Student: The target is the mercuric resistance operon regulatory protein from Psychrobacter.

Target sequence: MDIGEVARRTGLTPATLRYYEKFGLIQSVGRSGLRRVFHNNVVVKLKLIILLKDNCFTLQEIKEMSDRDEVDRQFLLAKTKELNRRVEELTVVCDTLSHIVQCPEQDVFDCDSFQHLLNKKGVSEV

Starting minibinder: SIYRRLLRVLRATPPEVYEGWTFDDYLEELVDNGVSVATARRIIAAARRVFPDGPDVEEFVEFVRDRQ

Folding the sequences together gives this model.
């Protein structure tokens, strides 16, 4: 699979793919002229890299996890805690939107059950 | 056009990717974005005359625009 097809399937630019190869995250298996060629499984690997990078991981952290023989438990626990905090924040947003959809008032800020929801979630008035 | 493709890629690429780029990197970029090797080599040869120390990526994209 040439670098152009990999870029199309992953949404990454060819420049970013070459950068990831230089960084040691991916490896080409050959060239067709000047273009890098990758094994077809690189798309799955890149989708995992994108998922982690979008969710509190740096490229350096991803590379270090890939290169290590042993699991860094303290690092993973810290990442889990950070991700759980983001889940809690998203849960508040989802509950707020659900309440707005269900509120019978024309102005949701006049709704007693909406004000109760915000107080219960630790979102204070002001 | 080549300019529009390069501009789209510039906007979609994190800026750190371009750090330390040489003319070899610009050649690869042109080819990987569908420019023929012959055309890419001509563009690079012309760019070497204008930018003896190498352009930054924005200068390079503008250089390509001005040659269309």
């Amino acid at each position: 699979m040439d670098i152009g097809e990999v870029a199309r399937r992953t949404g990454l630019t060819p420049a970013t793919l070459r950068y990831y190869e230089k960084f040691g995250l991916i490896q080409s298996v050959g060239r067709s002229g000047l273009r890098r060629v990758f094994h077809n499984n690189v798309v799955v690997k890149l989708k995992l890299i994108i998922l982690l990078k979008d969710n509190c991981f740096t490229l350096q952290e991803i590379k270090e996890m890939s290169d290590r023989d042993e699991v860094d438990r303290q690092f993973l626990l810290a990442k889990t805690k950070e991700l759980n905090r983001r889940v809690e924040e998203l849960t508040v947003v989802c509950d707020t939107l659900s309440h707005i959809v269900q509120c019978p008032e024309q102005d949701v800020f006049d709704c007693d059950s909406f004000q109760h929801l915000l107080n219960k979630k630790g979102v204070s008035e002001v | 056009s080549i300019y529009r493709r390069l501009l789209r890629v510039l906007r979609a690429t994190p800026p750190e990717v371009y750090e330390g780029w040489t003319f070899d990197d610009y050649l690869e970029e042109l080819v990987d974005n569908g420019v023929s090797v012959a055309t890419a080599r001509r563009i690079i040869a012309a760019a070497r005359r204008v930018f003896p120390d190498g352009p930054d990526v924005e200068e390079f994209v503008e250089f390509v625009r001005d040659r269309q």

Tutor: All structures here are predicted, and every binding outcome is computed from them rather than measured.

Student: What does Trp21→Arg do to the binder?

Tutor: It is expected to hurt badly. Trp21 lies in a loop and rests against the target's Ala15, and with arginine the complex has no reliable predicted arrangement. A positive charge probably makes a poor partner for alanine's methyl group, especially with the target's Arg18 nearby.

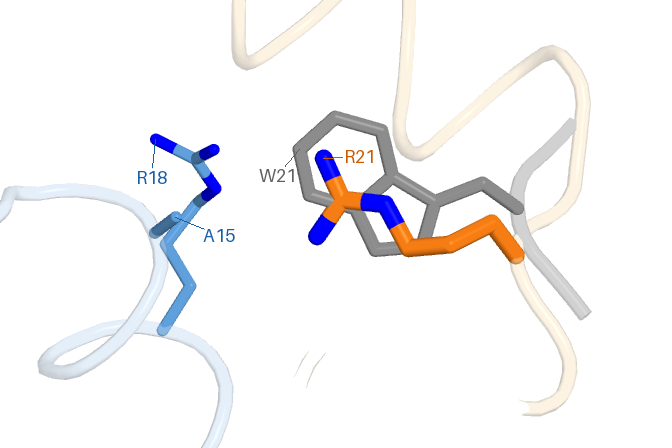
Trp21→Arg near the target's Ala15 and Arg18, with the old side chain gray, the new one orange and target residues blue. In every panel, a dashed line is a polar contact in that particular model; the discussion ignores those that don't recur across predictions.

Student: How about Glu28→Pro, in the binder's second helix?

Tutor: That is expected to hurt severely. Glu28 forms salt bridges with the target's Arg18, Arg31 and Arg36, whereas the proline design finds no convincing placement. Proline removes the charge and lacks the backbone NH that a helix uses for hydrogen bonding, so both pairing and shape may suffer.

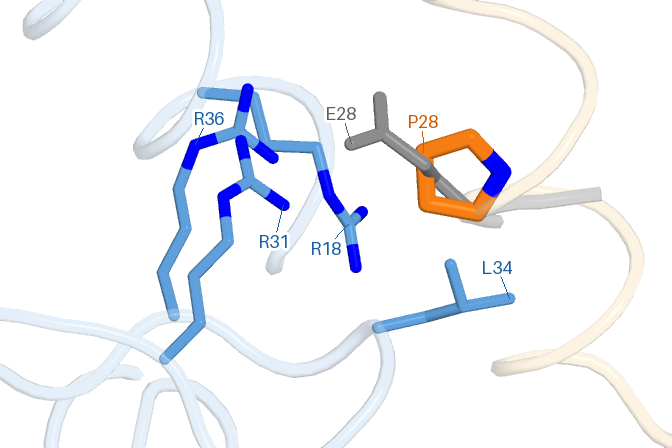
Glu28→Pro beside the target's Arg18, Arg31, Leu34 and Arg36.

Student: And Trp21→Asp together with Asp25→Gly?

Tutor: The pair is expected to hurt a great deal, leaving the binding geometry uncertain. It gives up the ring against the target's Ala15 and the salt bridge from Asp25 to the target's Lys22. Glycine can also loosen a helix, but the blame cannot be divided between the edits.

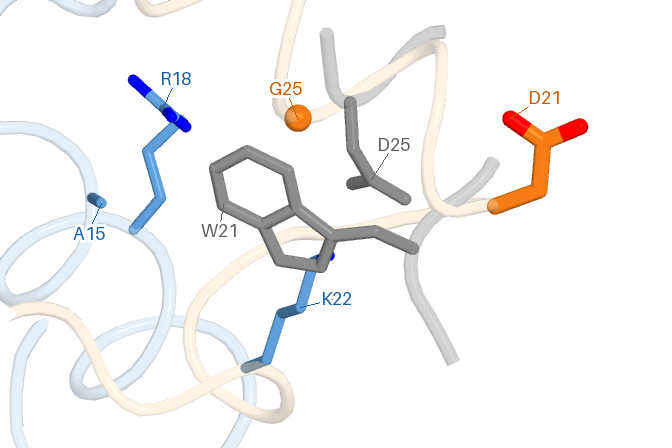
Trp21→Asp and Asp25→Gly, laid onto the earlier pose, with the target's Ala15, Arg18 and Lys22.

Student: What if the second helix takes Glu29→Lys and Val31→Ala?

Tutor: This design is expected to hurt binding sharply and has no dependable docking position. Glu29 pairs with the target's Arg18, which lysine would tend to repel. Val31 sits against the target's Leu34 and Arg35, where alanine offers less surface. Either edit could be responsible.

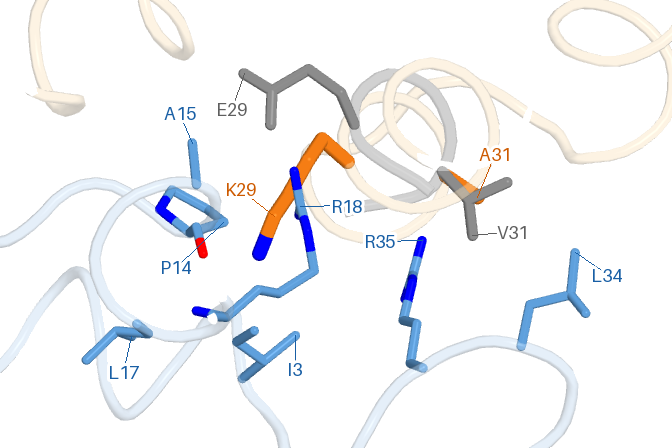
Glu29→Lys and Val31→Ala, laid onto the earlier pose, near target residues including Arg18, Leu34 and Arg35.

Student: What comes of Val17→Ala with Tyr26→Trp?

Tutor: Together they are expected to help, and this design becomes the incumbent. Val17, in the loop, touches the target's Ala15, Thr16 and Tyr19. Alanine keeps only Tyr19, but the binder's Pro14 now meets the target's Thr16, and the binder's Glu16 reaches Tyr19. A smaller side chain may let the loop settle closer. Position 26, in the second helix, has no consistent target contact before or after, though its contribution cannot be excluded.

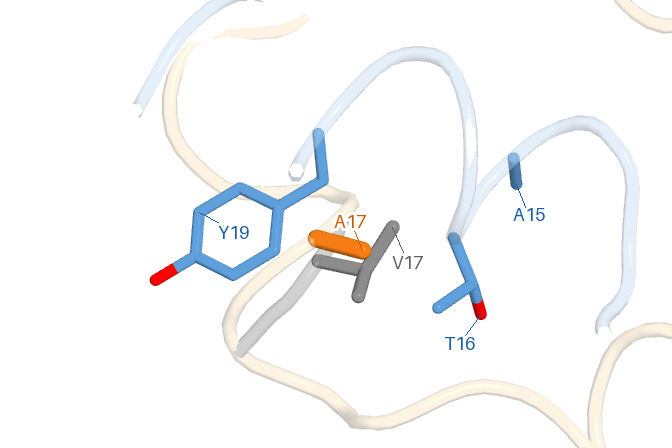
Val17→Ala against the target's Ala15, Thr16 and Tyr19.

Student: On that incumbent, how do Trp21→Met and Glu62→Arg fare?

Tutor: They are expected to make little difference, so neither is kept. Methionine loses the steady contact with the target's Ala15, but the binder's Thr13 and Tyr18 take it up. Position 62, in the fourth helix, has no lasting target contact either way. Tryptophan thus seems replaceable, and the earlier trouble at 21 may have more to do with introducing charge.

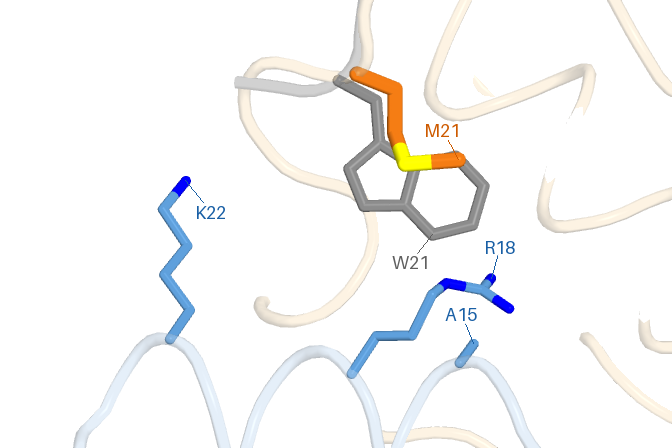
Trp21→Met near the target's Ala15, Arg18 and Lys22.

Student: What about Asp25→Glu plus Glu29→Ser?

Tutor: These are expected to hurt heavily, with no trustworthy pose emerging. In the incumbent, Asp25 only grazes the target's Arg18, while Glu29 forms a salt bridge to it. Serine is short and neutral, making that lost pairing a plausible cause, though the edits are not separated.

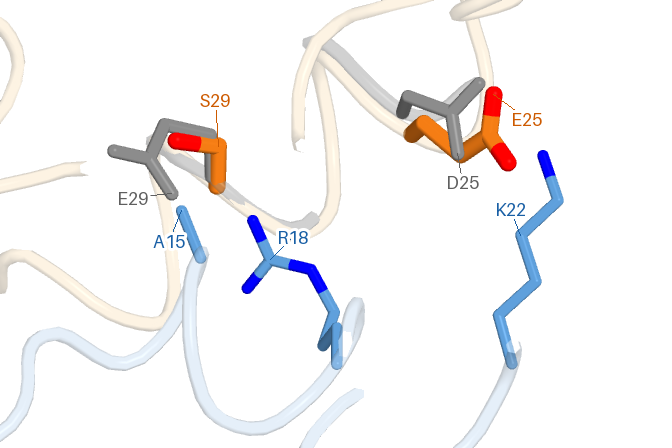
Asp25→Glu and Glu29→Ser with the target's Ala15, Arg18 and Lys22.

Student: Suppose the binder's loop gets Thr13→Ser?

Tutor: It is expected to hurt a lot. Both residues hydrogen-bond to the target's own Thr13, so the contacts do not explain the drop. Threonine's extra methyl might help hold the loop in shape, but that is conjecture.

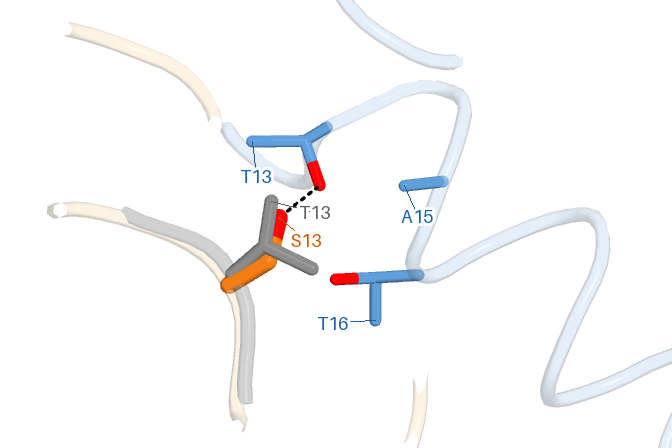
The binder's Thr13→Ser beside the target's Thr13, Ala15 and Thr16.

Student: And Val37→Thr, in the third helix?

Tutor: That is expected to leave binding about level, and valine stays. Val37 leans on the target's Leu34, which threonine, similar in shape but more polar, only brushes. This contact appears to have some slack.

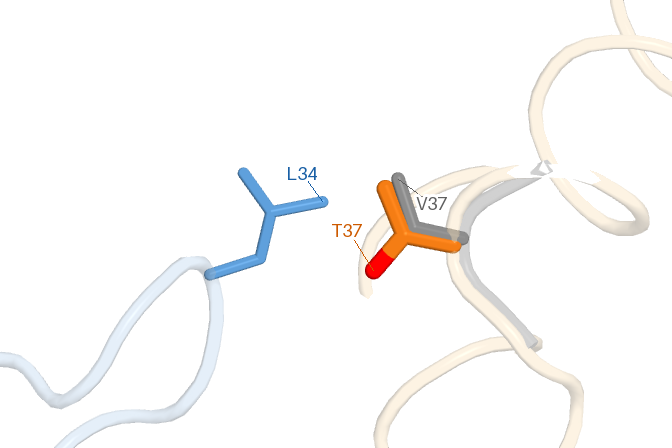
Val37→Thr next to the target's Leu34.

Student: What happens with Asp32→Lys?

Tutor: It is expected to hurt drastically. Asp32, on the second helix, nestles against the target's Ile3 and Pro14 and forms a salt bridge with its Arg18. With lysine, no clear binding mode remains. A long, positive side chain probably suits neither the space nor the neighboring arginine.

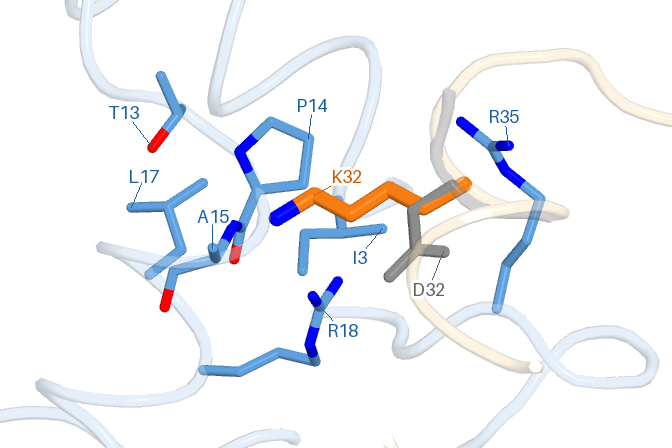
Asp32→Lys, laid onto the earlier pose, among target residues including Ile3, Pro14 and Arg18.

Student: How does Glu28→Met compare with the incumbent?

Tutor: It is expected to hurt, though not drastically. Methionine still lies along the target's Arg18, but the salt bridges to its Arg31 and Arg36 disappear. This suggests that the charge matters, while a long, helix-friendly side chain preserves something that proline cannot.

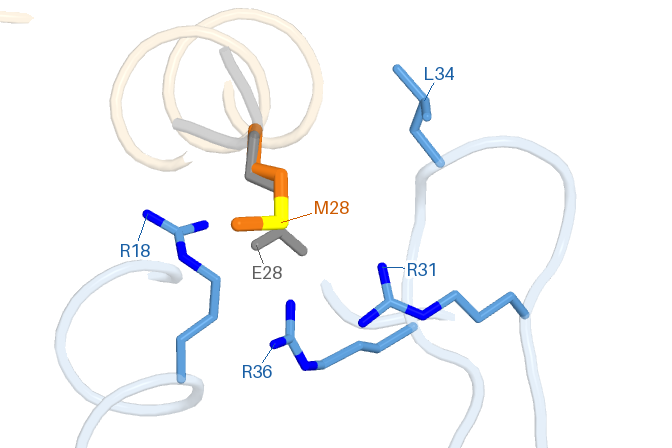
Glu28→Met facing the target's Arg18, Arg31, Leu34 and Arg36.

Student: What if two acids trade lengths, with Glu29→Asp and Asp32→Glu?

Tutor: The exchange is expected to hurt greatly. Both still form salt bridges with the target's Arg18, Asp29 also presses against it, and Glu32 keeps the contacts with the target's Ile3 and Pro14. The visible loss is the binder's Glu28 no longer lying along Arg18. That hardly explains so large a drop, but it suggests that the acids' reach matters as well as their charge.

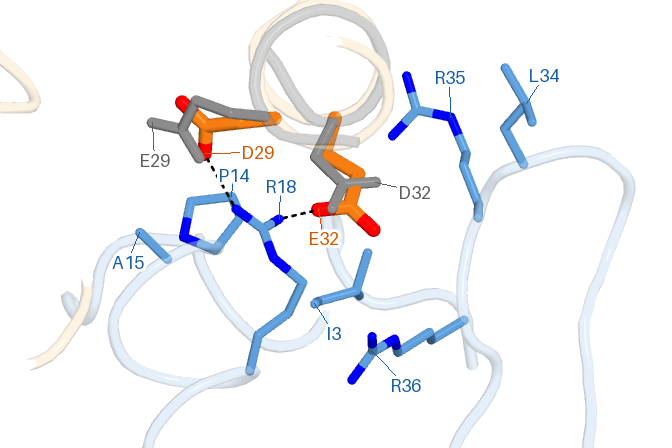
Glu29→Asp and Asp32→Glu around target residues including Ile3, Pro14 and Arg18.

Student: And Asp25→Glu combined with Glu29→His?

Tutor: Again the pair is expected to hurt badly. Histidine makes a hydrogen bond to the target's Arg18 in place of the salt bridge, and Glu25 has no steady partner. The binder's Thr13 gains contact with the target's Ala15, but Asp32 loses the target's Ile3. Weaker pairing with Arg18 may contribute, although Asp25→Glu, shared with the Ser29 design, is also a suspect.

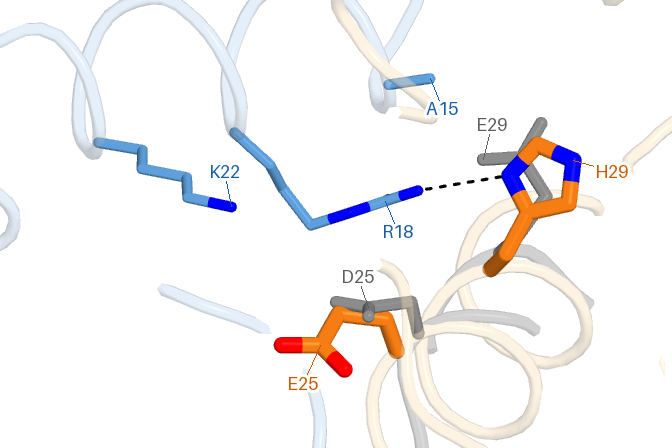
Asp25→Glu and Glu29→His near the target's Ala15, Arg18 and Lys22.

Student: Where do Asp25→Leu and Val31→Ser lead?

Tutor: They are expected to hurt severely, and the binder's placement becomes uncertain. Val31 covers the target's Leu34, and its backbone hydrogen-bonds to the target's Arg35. Serine could in principle keep that bond but offers little nonpolar surface. Leucine also removes an acid near the target's Arg18, so the cause is unresolved.

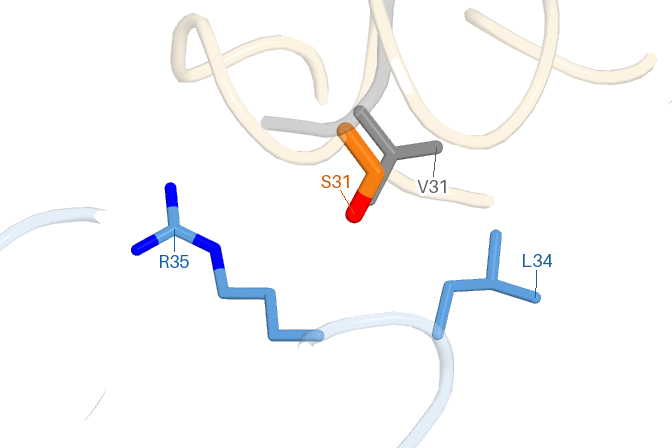
Val31→Ser beside the target's Leu34 and Arg35.

Student: What does Val9→Ala do in the first helix?

Tutor: It is expected to help, giving a new incumbent that also retains Ala17 and Trp26. Valine presses on the target's Thr13, while alanine just skims it. No new contact accounts for the gain. Alanine may relieve crowding, or it may steady the helix, which generally favors it over branched valine.

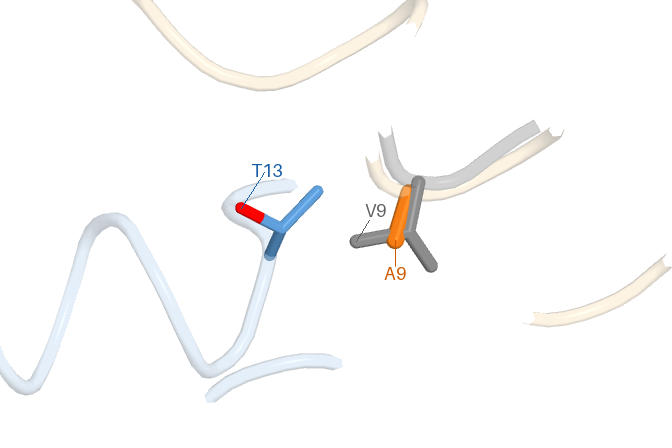
Val9→Ala next to the target's Thr13.

Student: How about Thr39→Glu with Pro55→Val?

Tutor: These are expected to have no real effect, so the incumbent stands. Position 39 is in the third helix and 55 is in a loop. Neither has a persistent target contact before or after, which fits the result.

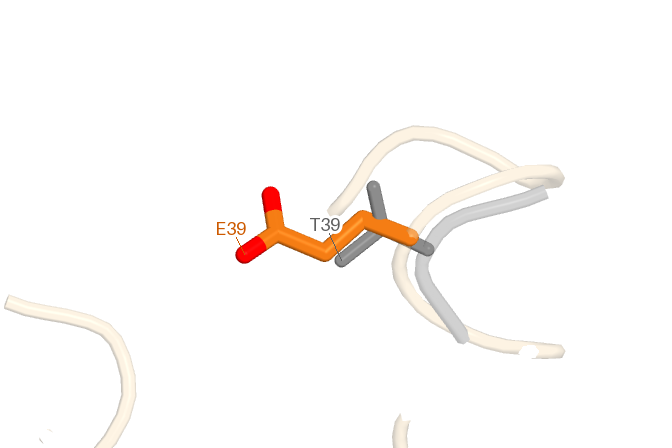
Thr39→Glu, with no target residue close enough to draw.

Student: And Ala17→Leu?

Tutor: That edit is expected to hurt. Leucine touches the target's Thr16 as well as Tyr19, but the binder's Pro14 loses Thr16 and its Glu16 loses Tyr19. Those are the very contacts that appear when valine gives way to alanine, supporting the idea that bulk here holds the neighboring loop residues off the target.

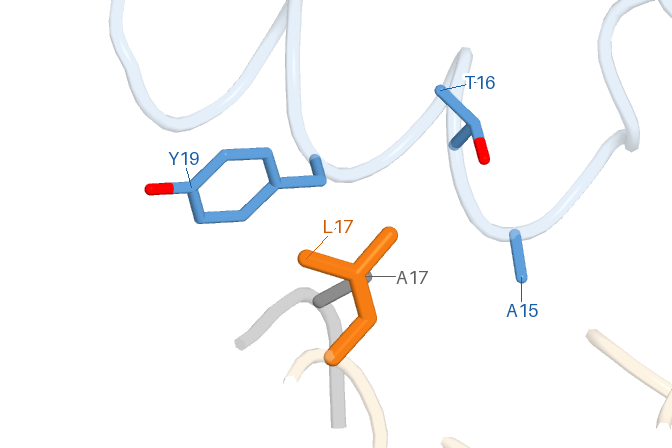
Ala17→Leu against the target's Ala15, Thr16 and Tyr19.

Student: What about Ala12→Arg, in the first helix?

Tutor: It is expected to leave binding essentially unchanged and is not adopted. Alanine lightly brushes the target's Thr13 and Thr16. Arginine lies against that Thr13 and hydrogen-bonds to the backbone of the target's Gly11. The cost of pinning down a flexible side chain may offset these added contacts.

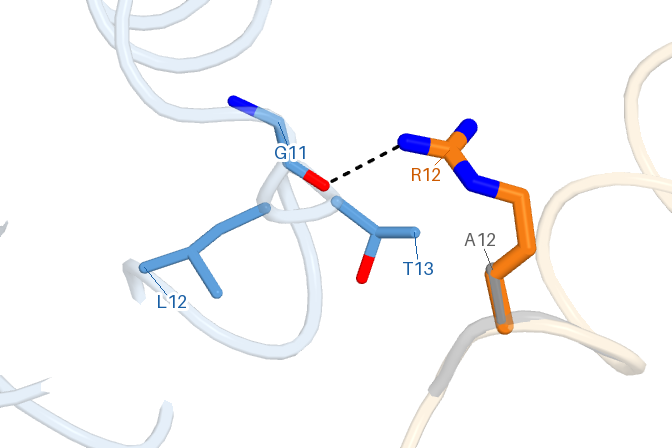
Ala12→Arg near the target's Gly11, Leu12 and Thr13.

Student: Which design is best overall?

Tutor: The one carrying Val9→Ala, Val17→Ala and Tyr26→Trp. It is predicted to bind far better than the starting design, with a confidently modelled interface.

Its sequence: SIYRRLLRALRATPPEAYEGWTFDDWLEELVDNGVSVATARRIIAAARRVFPDGPDVEEFVEFVRDRQ

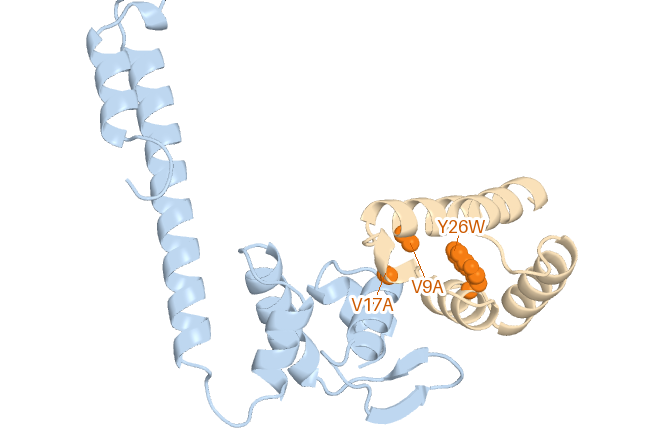
The final complex, with the target pale blue, the binder pale orange and side chains that differ from the start as orange spheres.

Student: So what does this target want from a binder?

Tutor: The predictions favor an acidic second helix facing the target's arginines. The binder's Glu28 pairs with Arg31 and Arg36, while its Glu29 and Asp32 pair with Arg18. Nonpolar Leu27, Val31 and Val37 gather around the target's Leu34, with threonine tolerated at 37. Asp25 is safest retained, although it is never edited alone.

Along the binder's first helix and following loop, the predictions favor alanine at 9, threonine at 13 to meet the target's Thr13, and alanine at 17, leaving room for the binder's Pro14 and Glu16 to reach the target's Thr16 and Tyr19. Position 21, near the target's Ala15, appears to suit an uncharged side chain such as tryptophan or methionine.

They disfavor charge at 21, bulk at 17, serine at 13 and proline at 28. Designs that shrink Val31, or that remove, reverse or resize the acids facing the arginines, are also predicted to bind worse, though several of those edits appear only in pairs.